A glutamate on a loop of the target, a cupin domain-containing protein from a Chloroflexota bacterium, lay among three side chains of the starting nanobody: an asparagine, a tyrosine and an aspartate. All structures and binding outcomes here were computed, not measured.

Target: MNEGPRRSSWNDLKTESLLGGTVKRRYVYGKNAMVAQIWLTKGAEVAEHVHEAEQITQVFTGALRLIFRTTGQTHDVRACEVIVIPPNVPHAAVALEDTYESDTFSPRRDDWINGTDAYLRTPKR

Starting nanobody: QVQLVQSGGGLVQAGGSLRLSCAASVRITSFANMGWYRQAPGKQRELVADIYLGGSTYYADSGKGRFTISRDNAKNTVYLQMNRLKPEDTAVYYCHAAWGVREEDQAWGQGTQVTVSS

A model of the two together, with the target as the first chain:
Amino acid sequence: MNEGPRRSSWNDLKTESLLGGTVKRRYVYGKNAMVAQIWLTKGAEVAEHVHEAEQITQVFTGALRLIFRTTGQTHDVRACEVIVIPPNVPHAAVALEDTYESDTFSPRRDDWINGTDAYLRTPKR
Amino acid sequence: QVQLVQSGGGLVQAGGSLRLSCAASVRITSFANMGWYRQAPGKQRELVADIYLGGSTYYADSGKGRFTISRDNAKNTVYLQMNRLKPEDTAVYYCHAAWGVREEDQAWGQGTQVTVSS
């Protein structure tokens, strides 16, 4: 039961190490939204995936290349830049530098919560 | 080298069905995604459907509700079931697989013609 306001510190949240340590994340969520802090080492790849959640990615340091095969476009998102990824748009990512960024999702990512996010747990072939 | 071998195309009347198959030379669980693109004469190749490692799927609007992508890991094969076919579905269909984000981490099937007559 988490119906009232819930204060927490990022420092108290579990940081998951994913994809052989090339991606680290921690997150907080409510009923309808999720915010994540994410660190990627230079060259880290996030495999092609899709989710219903709209995603807003803001890059604080570094640079993240987002790849959209539905349109053939790529977008390099650098420090102080932000991108909105609409619901159900497939995408992949590459860290062009060591990168610190935040993802906001609505609705929340139940696959992260339930541990069914295979694209973040399976090493590249 | 990763090889993708397609089967199942052909000529079909409007309203009919076809099932495309794509068999991989490696375990398909090593891919981040597999799917189909299609290219009609004079048009750009377009993504039709994808299936991702975790089992989620994507369908382009042109086939949504009529096409179903599925996989059989034991046979290293991905299928595209196409129902209620329309003449505008006529195209060469290409199987695609990716194991990374770079162009060299992609493989394409040889293409199969699907022709839908009215």

Numbering is sequential along each chain, not by an antibody scheme. Each candidate carried substitutions in the nanobody and was compared with the incumbent, the best design so far.

## Candidate 1: Thr57Met

Thr57, in CDR2, only grazed the target's Val50. With methionine there, predicted affinity was higher, and the candidate became the incumbent. Met57 also just brushed Val50, so the contacts did not explain the gain.

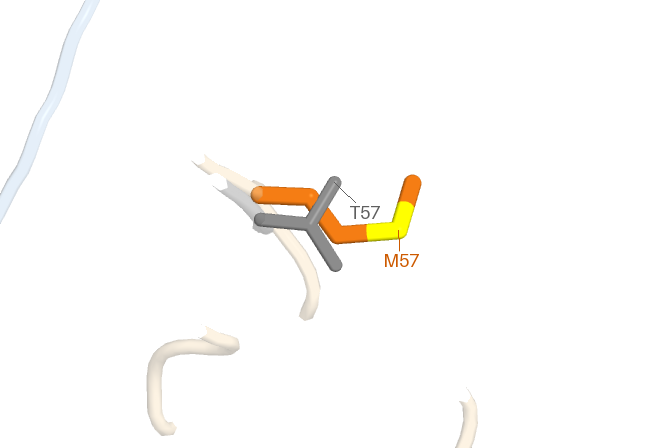
Thr57Met, with the old side chain gray and the new one orange; target residues, blue in these close-ups, are too distant to appear. The close-ups each come from a single predicted structure, whose polar contacts are dashed; the description keeps to bonds found in a majority of the models.

## Candidate 2: Tyr52Ile

Tyr52, in CDR2, lay against the target's Glu48, His49, Val50 and Pro90. Isoleucine was predicted to diminish binding sharply, and no reliable pose emerged. A short, branched chain probably could not cover the stretch of loop that the ring had spanned.

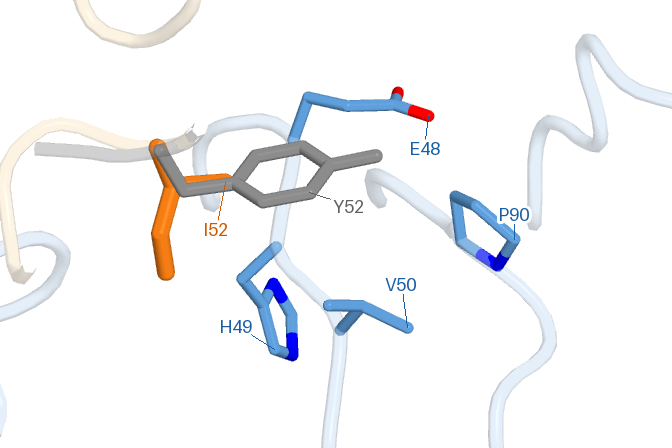
Tyr52Ile, overlaid on the incumbent's pose, with target Glu48, His49, Val50 and Pro90.

## Candidate 3: Gly54Tyr

Gly54, in CDR2, lightly touched Ala118 on a target helix. Tyrosine was predicted to be very harmful, leaving the nanobody without a dependable placement. The ring may have crowded the helix, or the turn may have needed glycine's flexibility.

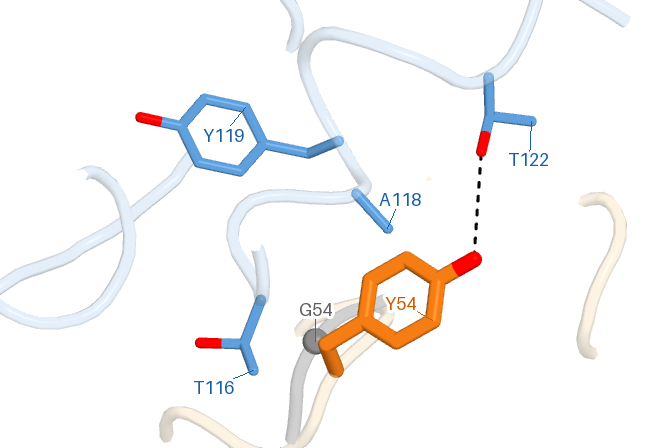
Gly54Tyr with target Thr116, Ala118, Tyr119 and Thr122.

## Candidate 4: Phe31Leu, Leu53Pro, Ala98Leu, Gln106Arg

Phe31 in CDR1 and Ala98 in CDR3 had no stable target contact. Leu53 in CDR2 rested on the target's Ala118 and Thr122, while Gln106 in CDR3 skimmed its Arg69. Together, the substitutions were expected to reduce affinity.

Leu98 packed against Arg69, which also gained a hydrogen bond from the binder's Tyr37 and a salt bridge with its Asp50. Leu31 grazed target Arg125, and Arg106 stayed marginal. Pro53 kept only a faint touch on Ala118, and Tyr52 lost target Pro90. The thinner CDR2 packing may have outweighed the gains, though no substitution was isolated.

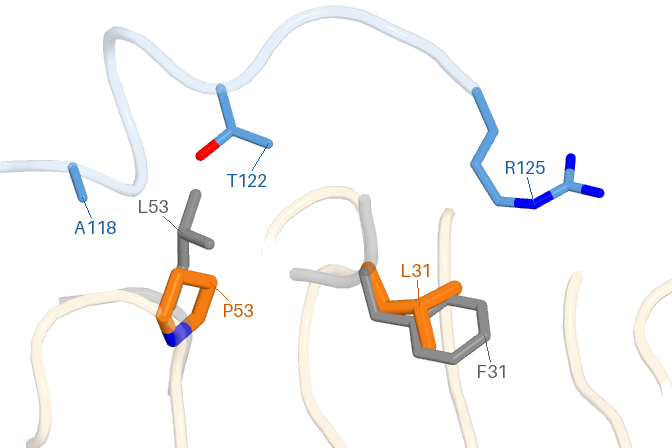
Leu53Pro and Phe31Leu with target Ala118, Thr122 and Arg125.

## Candidate 5: Thr29Ser

Thr29, in CDR1, made no lasting contact with the target. Serine was predicted to be harmless but no real help, so the incumbent stayed. Ser29 was equally detached, which probably made the missing methyl group unimportant, although the binder's Arg102 now lay near the like-charged target Lys124.

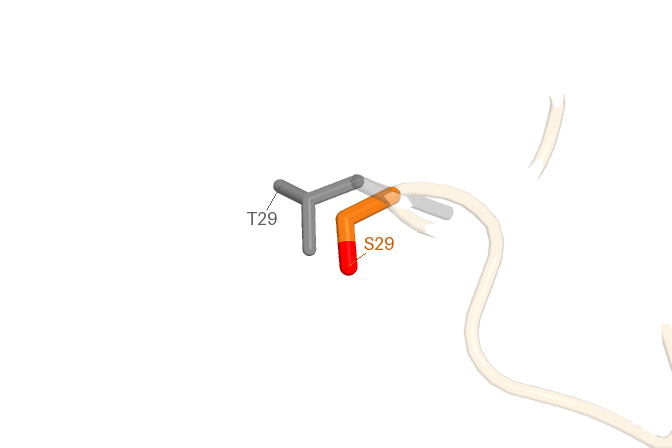
Thr29Ser, with no target residue near enough to draw.

## Candidate 6: Leu53Ile

Leu53 packed against the target's Ala118 and Thr122. Its isomer was predicted to boost binding and joined Met57 in the incumbent. Ile53 kept both contacts and added target Tyr119. Branching closer to the backbone apparently fitted the same hydrophobic bulk more snugly against the helix.

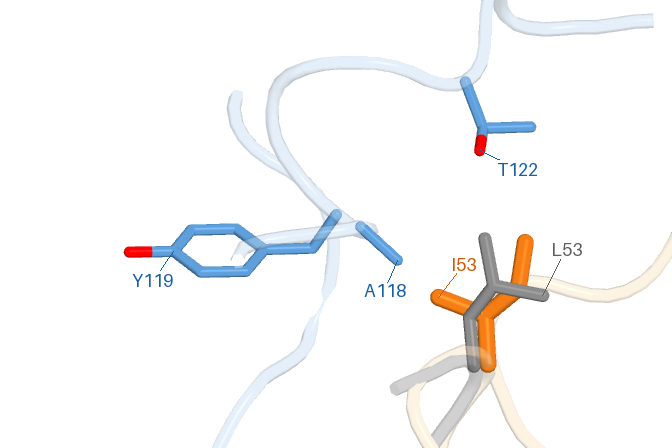
Leu53Ile with target Ala118, Tyr119 and Thr122.

## Candidate 7: Gly100Glu

Gly100, in CDR3, sat at the edge of contact with the target's Glu45 and Lys124. Predicted affinity was far lower with glutamate, and no convincing pose was found. A side chain may have been hard to accommodate here, especially one repelled by Glu45.

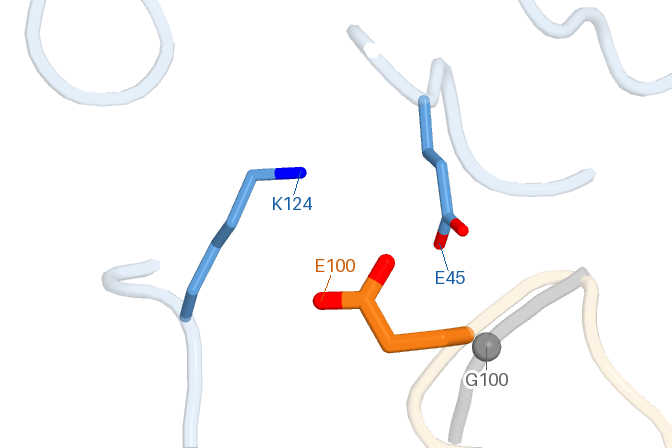
Gly100Glu with target Glu45 and Lys124.

## Candidate 8: Ile53Val, Gly54Ser, Tyr58Phe, Asp105Pro

In CDR2, Ile53 covered the target's Ala118, Tyr119 and Thr122, Gly54 brushed Ala118, and Tyr58 leaned on Thr70 and Pro90. Asp105, in CDR3, formed a salt bridge with target Lys124 while lying near Glu45. The set was expected to reduce affinity greatly, and the pose became uncertain. Less bulk at 53, a lost glycine or the removal of the charge pair could each have contributed.

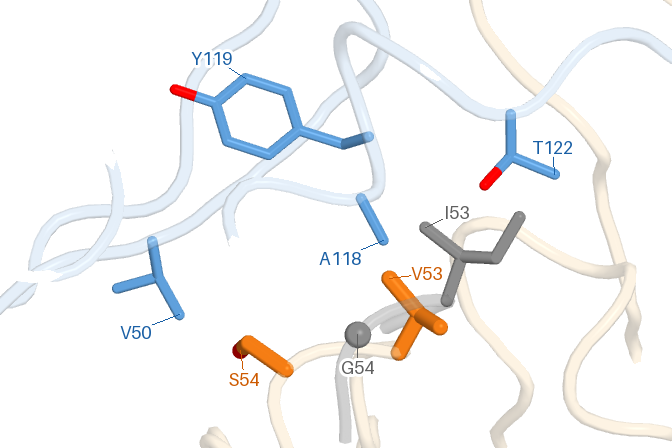
Ile53Val and Gly54Ser with target Val50, Ala118, Tyr119 and Thr122.

## Candidate 9: Tyr52Met, Ile53His, Ser56Ala, Gly100Pro

Tyr52 lay along the target's Glu48 loop and Ile53 against its helix. Ser56, in CDR2, grazed target Val50, and Gly100 grazed Glu45 and Lys124. This combination was predicted to diminish binding severely, with no trustworthy pose. Tyr52 and Gly100 had each proved sensitive alone, making them plausible but unconfirmed causes.

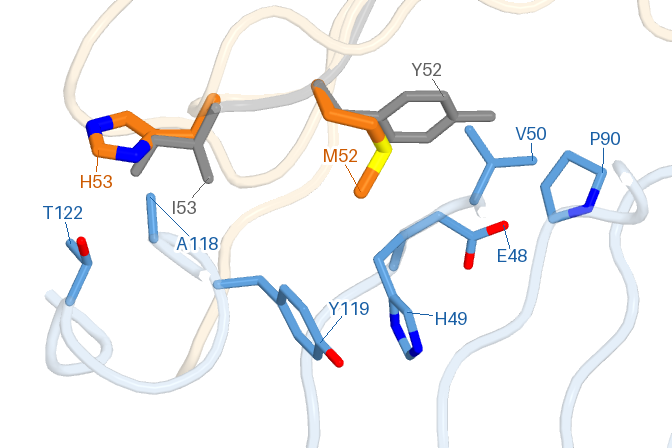
Tyr52Met and Ile53His, overlaid on the incumbent's pose, with target Glu48, His49, Val50, Pro90, Ala118, Tyr119 and Thr122.

## Candidate 10: Asn33Tyr

Asn33, in CDR1, packed against the target's Glu48. Tyrosine was predicted to be harmful, and the incumbent was retained.

Yet Tyr33 packed on both Glu48 and Arg69 and hydrogen-bonded to the arginine. The binder's Tyr37 also hydrogen-bonded to Arg69, Asp50 formed a salt bridge with it, and Tyr52 gained a hydrogen bond to Glu48. These additions did not account for the decline. One possibility was that the ring enclosed Asp50 unfavorably near the like-charged Glu48.

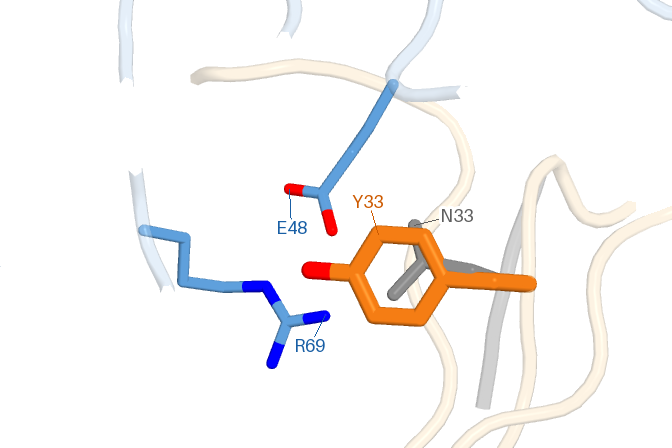
Asn33Tyr with target Glu48 and Arg69.

## Candidate 11: Thr29Ser, Asn33Tyr, Asp50Thr, Met57Thr

Thr29 had no steady contact, Asn33 rested on the target's Glu48, and in CDR2 Asp50 lay near that same acid while Met57 skimmed target Val50. Predicted affinity was higher, and all four substitutions entered the incumbent, returning position 57 to threonine.

Target Arg69 was now surrounded: Tyr33, Thr50 and framework Tyr37 hydrogen-bonded to it, while Tyr33 and framework Leu47 packed against it. Tyr52 gained a hydrogen bond to Glu48 but lost Pro90. Ser29 just reached target Thr122, and Thr57 grazed Val50.

Since Tyr33 alone had lowered predicted affinity, its setting evidently mattered. Neutral Thr50 plausibly relieved repulsion with Glu48 while still engaging Arg69, but its effect was not separated from those at 29 and 57.

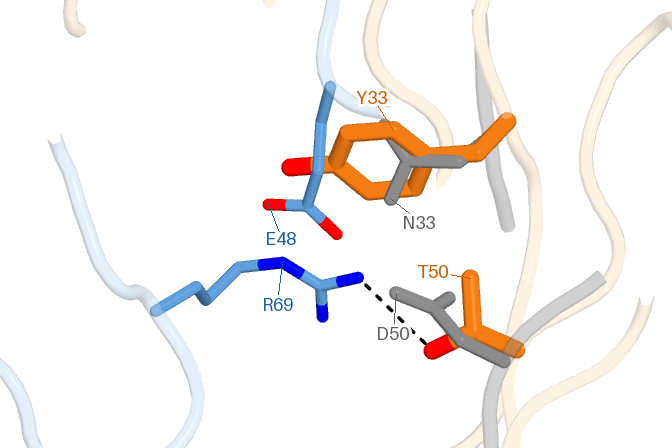
Asn33Tyr and Asp50Thr with target Glu48 and Arg69.

## Candidate 12: Gly100Lys

Gly100 was in only slight contact with the target's Glu45 and Lys124. Lysine was expected to reduce affinity and was not kept. It packed against Glu45, but the binder's Asp105 lost its salt bridge to Lys124, Val101 lost target Val94, and Ser30 lost target Arg125. With both charges faring poorly here, added bulk or lost backbone freedom seemed the likeliest common cause.

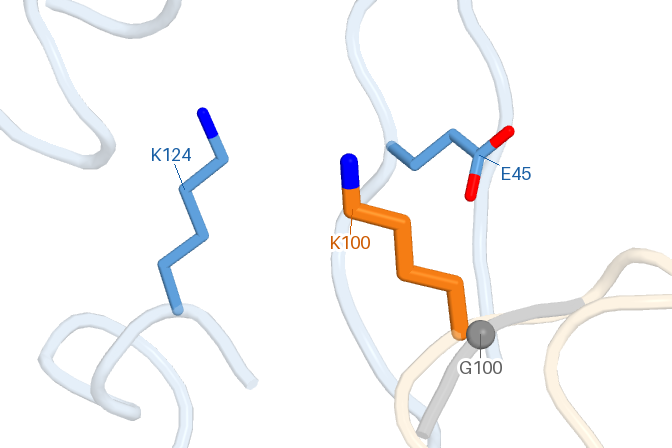
Gly100Lys with target Glu45 and Lys124.

## Candidate 13: Ala32Ile, Tyr52Arg, Ser56Val, Trp99His

Ala32 in CDR1 and Ser56 lightly touched the target's Ala47 and Val50, respectively. Tyr52 hydrogen-bonded to target Glu48 and packed along Glu48, His49 and Val50, while Trp99 in CDR3 lay against Arg125. Predicted affinity fell steeply, and no pose was credible. Losing two large aromatic surfaces was a likely reason, though the four effects could not be disentangled.

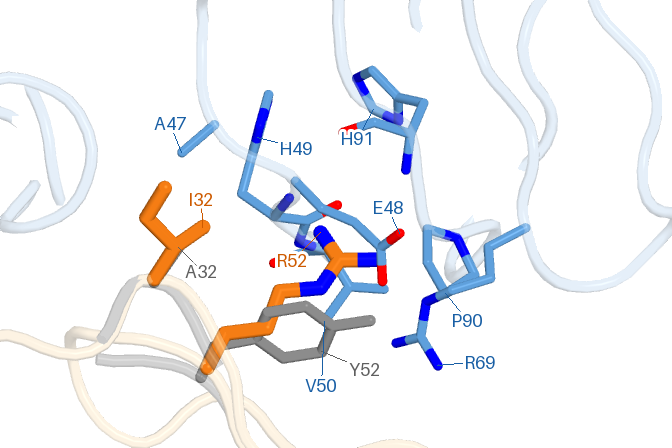
Tyr52Arg and Ala32Ile, overlaid on the incumbent's pose, with target Ala47, Glu48, His49, Val50, Arg69, Pro90 and His91.

## Candidate 14: Phe31His

Phe31 made only glancing contact with the target's Arg125. Histidine was predicted to be very harmful. The pose shifted, bringing His31 onto target Thr122, Tyr52 onto Tyr119, Tyr58 onto Val50 and Leu47 onto Pro90. Tyr33 lost its hold on Arg69, and Ser30 left Arg125. Phenylalanine may have supported the shape of CDR1 in a way the smaller, polar ring could not.

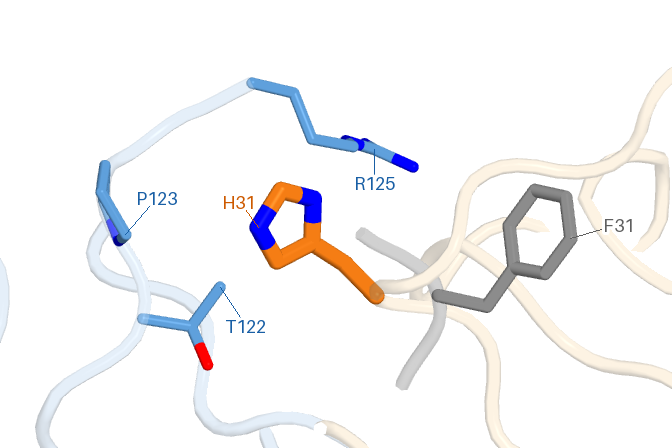
Phe31His with target Thr122, Pro123 and Arg125.

## Candidate 15: Tyr33Asn, Thr50Asp, Ile53Pro, Ser56Asn

Tyr33 packed on the target's Glu48 and Arg69 and, like Thr50, hydrogen-bonded to Arg69. Ile53 covered Ala118, Tyr119 and Thr122, and Ser56 brushed target Val50. The substitutions were predicted to diminish binding greatly.

Asn33 still hydrogen-bonded to Arg69, Asp50 formed a salt bridge with it, and Asn56 bonded to the backbone of Val50. However, Asp50 again lay near Glu48, Pro53 scarcely reached Ala118, and Ser30 lost Arg125. The polar contacts apparently could not offset the lost packing and renewed repulsion.

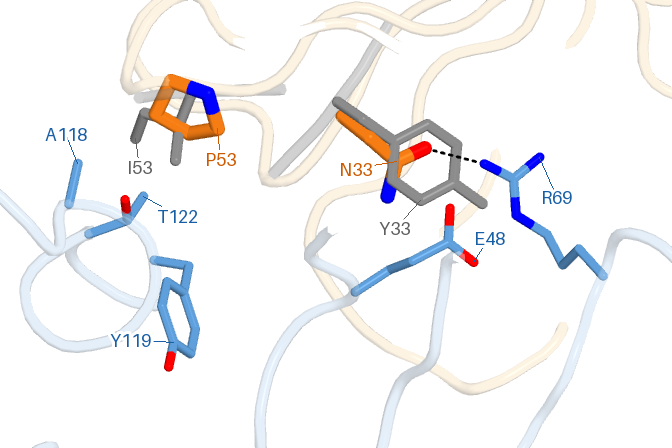
Tyr33Asn and Ile53Pro with target Glu48, Arg69, Ala118, Tyr119 and Thr122.

## What the predictions favored

Candidate 11 was the best design, differing from the start by Thr29Ser, Asn33Tyr, Asp50Thr and Leu53Ile. Its predicted affinity was far higher than the start's, and its interface was modelled with confidence.

Final nanobody: QVQLVQSGGGLVQAGGSLRLSCAASVRISSFAYMGWYRQAPGKQRELVATIYIGGSTYYADSGKGRFTISRDNAKNTVYLQMNRLKPEDTAVYYCHAAWGVREEDQAWGQGTQVTVSS

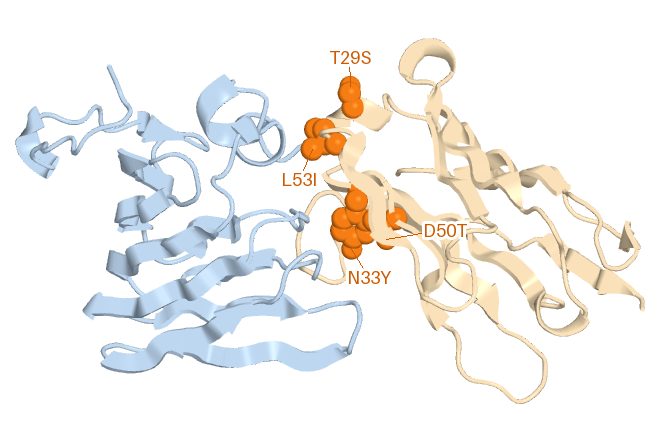
The final complex, with the target pale blue, the binder pale orange and side chains that differ from the start as orange spheres.

The predictions favored neutral hydrogen-bonding partners around the target's Arg69: Tyr33 together with Thr50, supported by Tyr37 and Leu47. They also favored tyrosine at 52 along the Glu48 loop and a branched hydrophobe, isoleucine, at 53 against Ala118, Tyr119 and Thr122.

Other contacts persisted without being tested individually. Tyr58 lay on target Thr70 and Pro90, Ser30 and Trp99 on Arg125, and Val101 on Glu45, Ile67 and Val94, while Asp105 paired with Lys124.

The predictions argued against replacing Gly54 or Gly100 with large side chains, putting histidine at 31, or removing the ring at 52. Less directly, they disfavored proline at 53 and an acid at 50 beside Glu48, even when it formed a salt bridge with Arg69.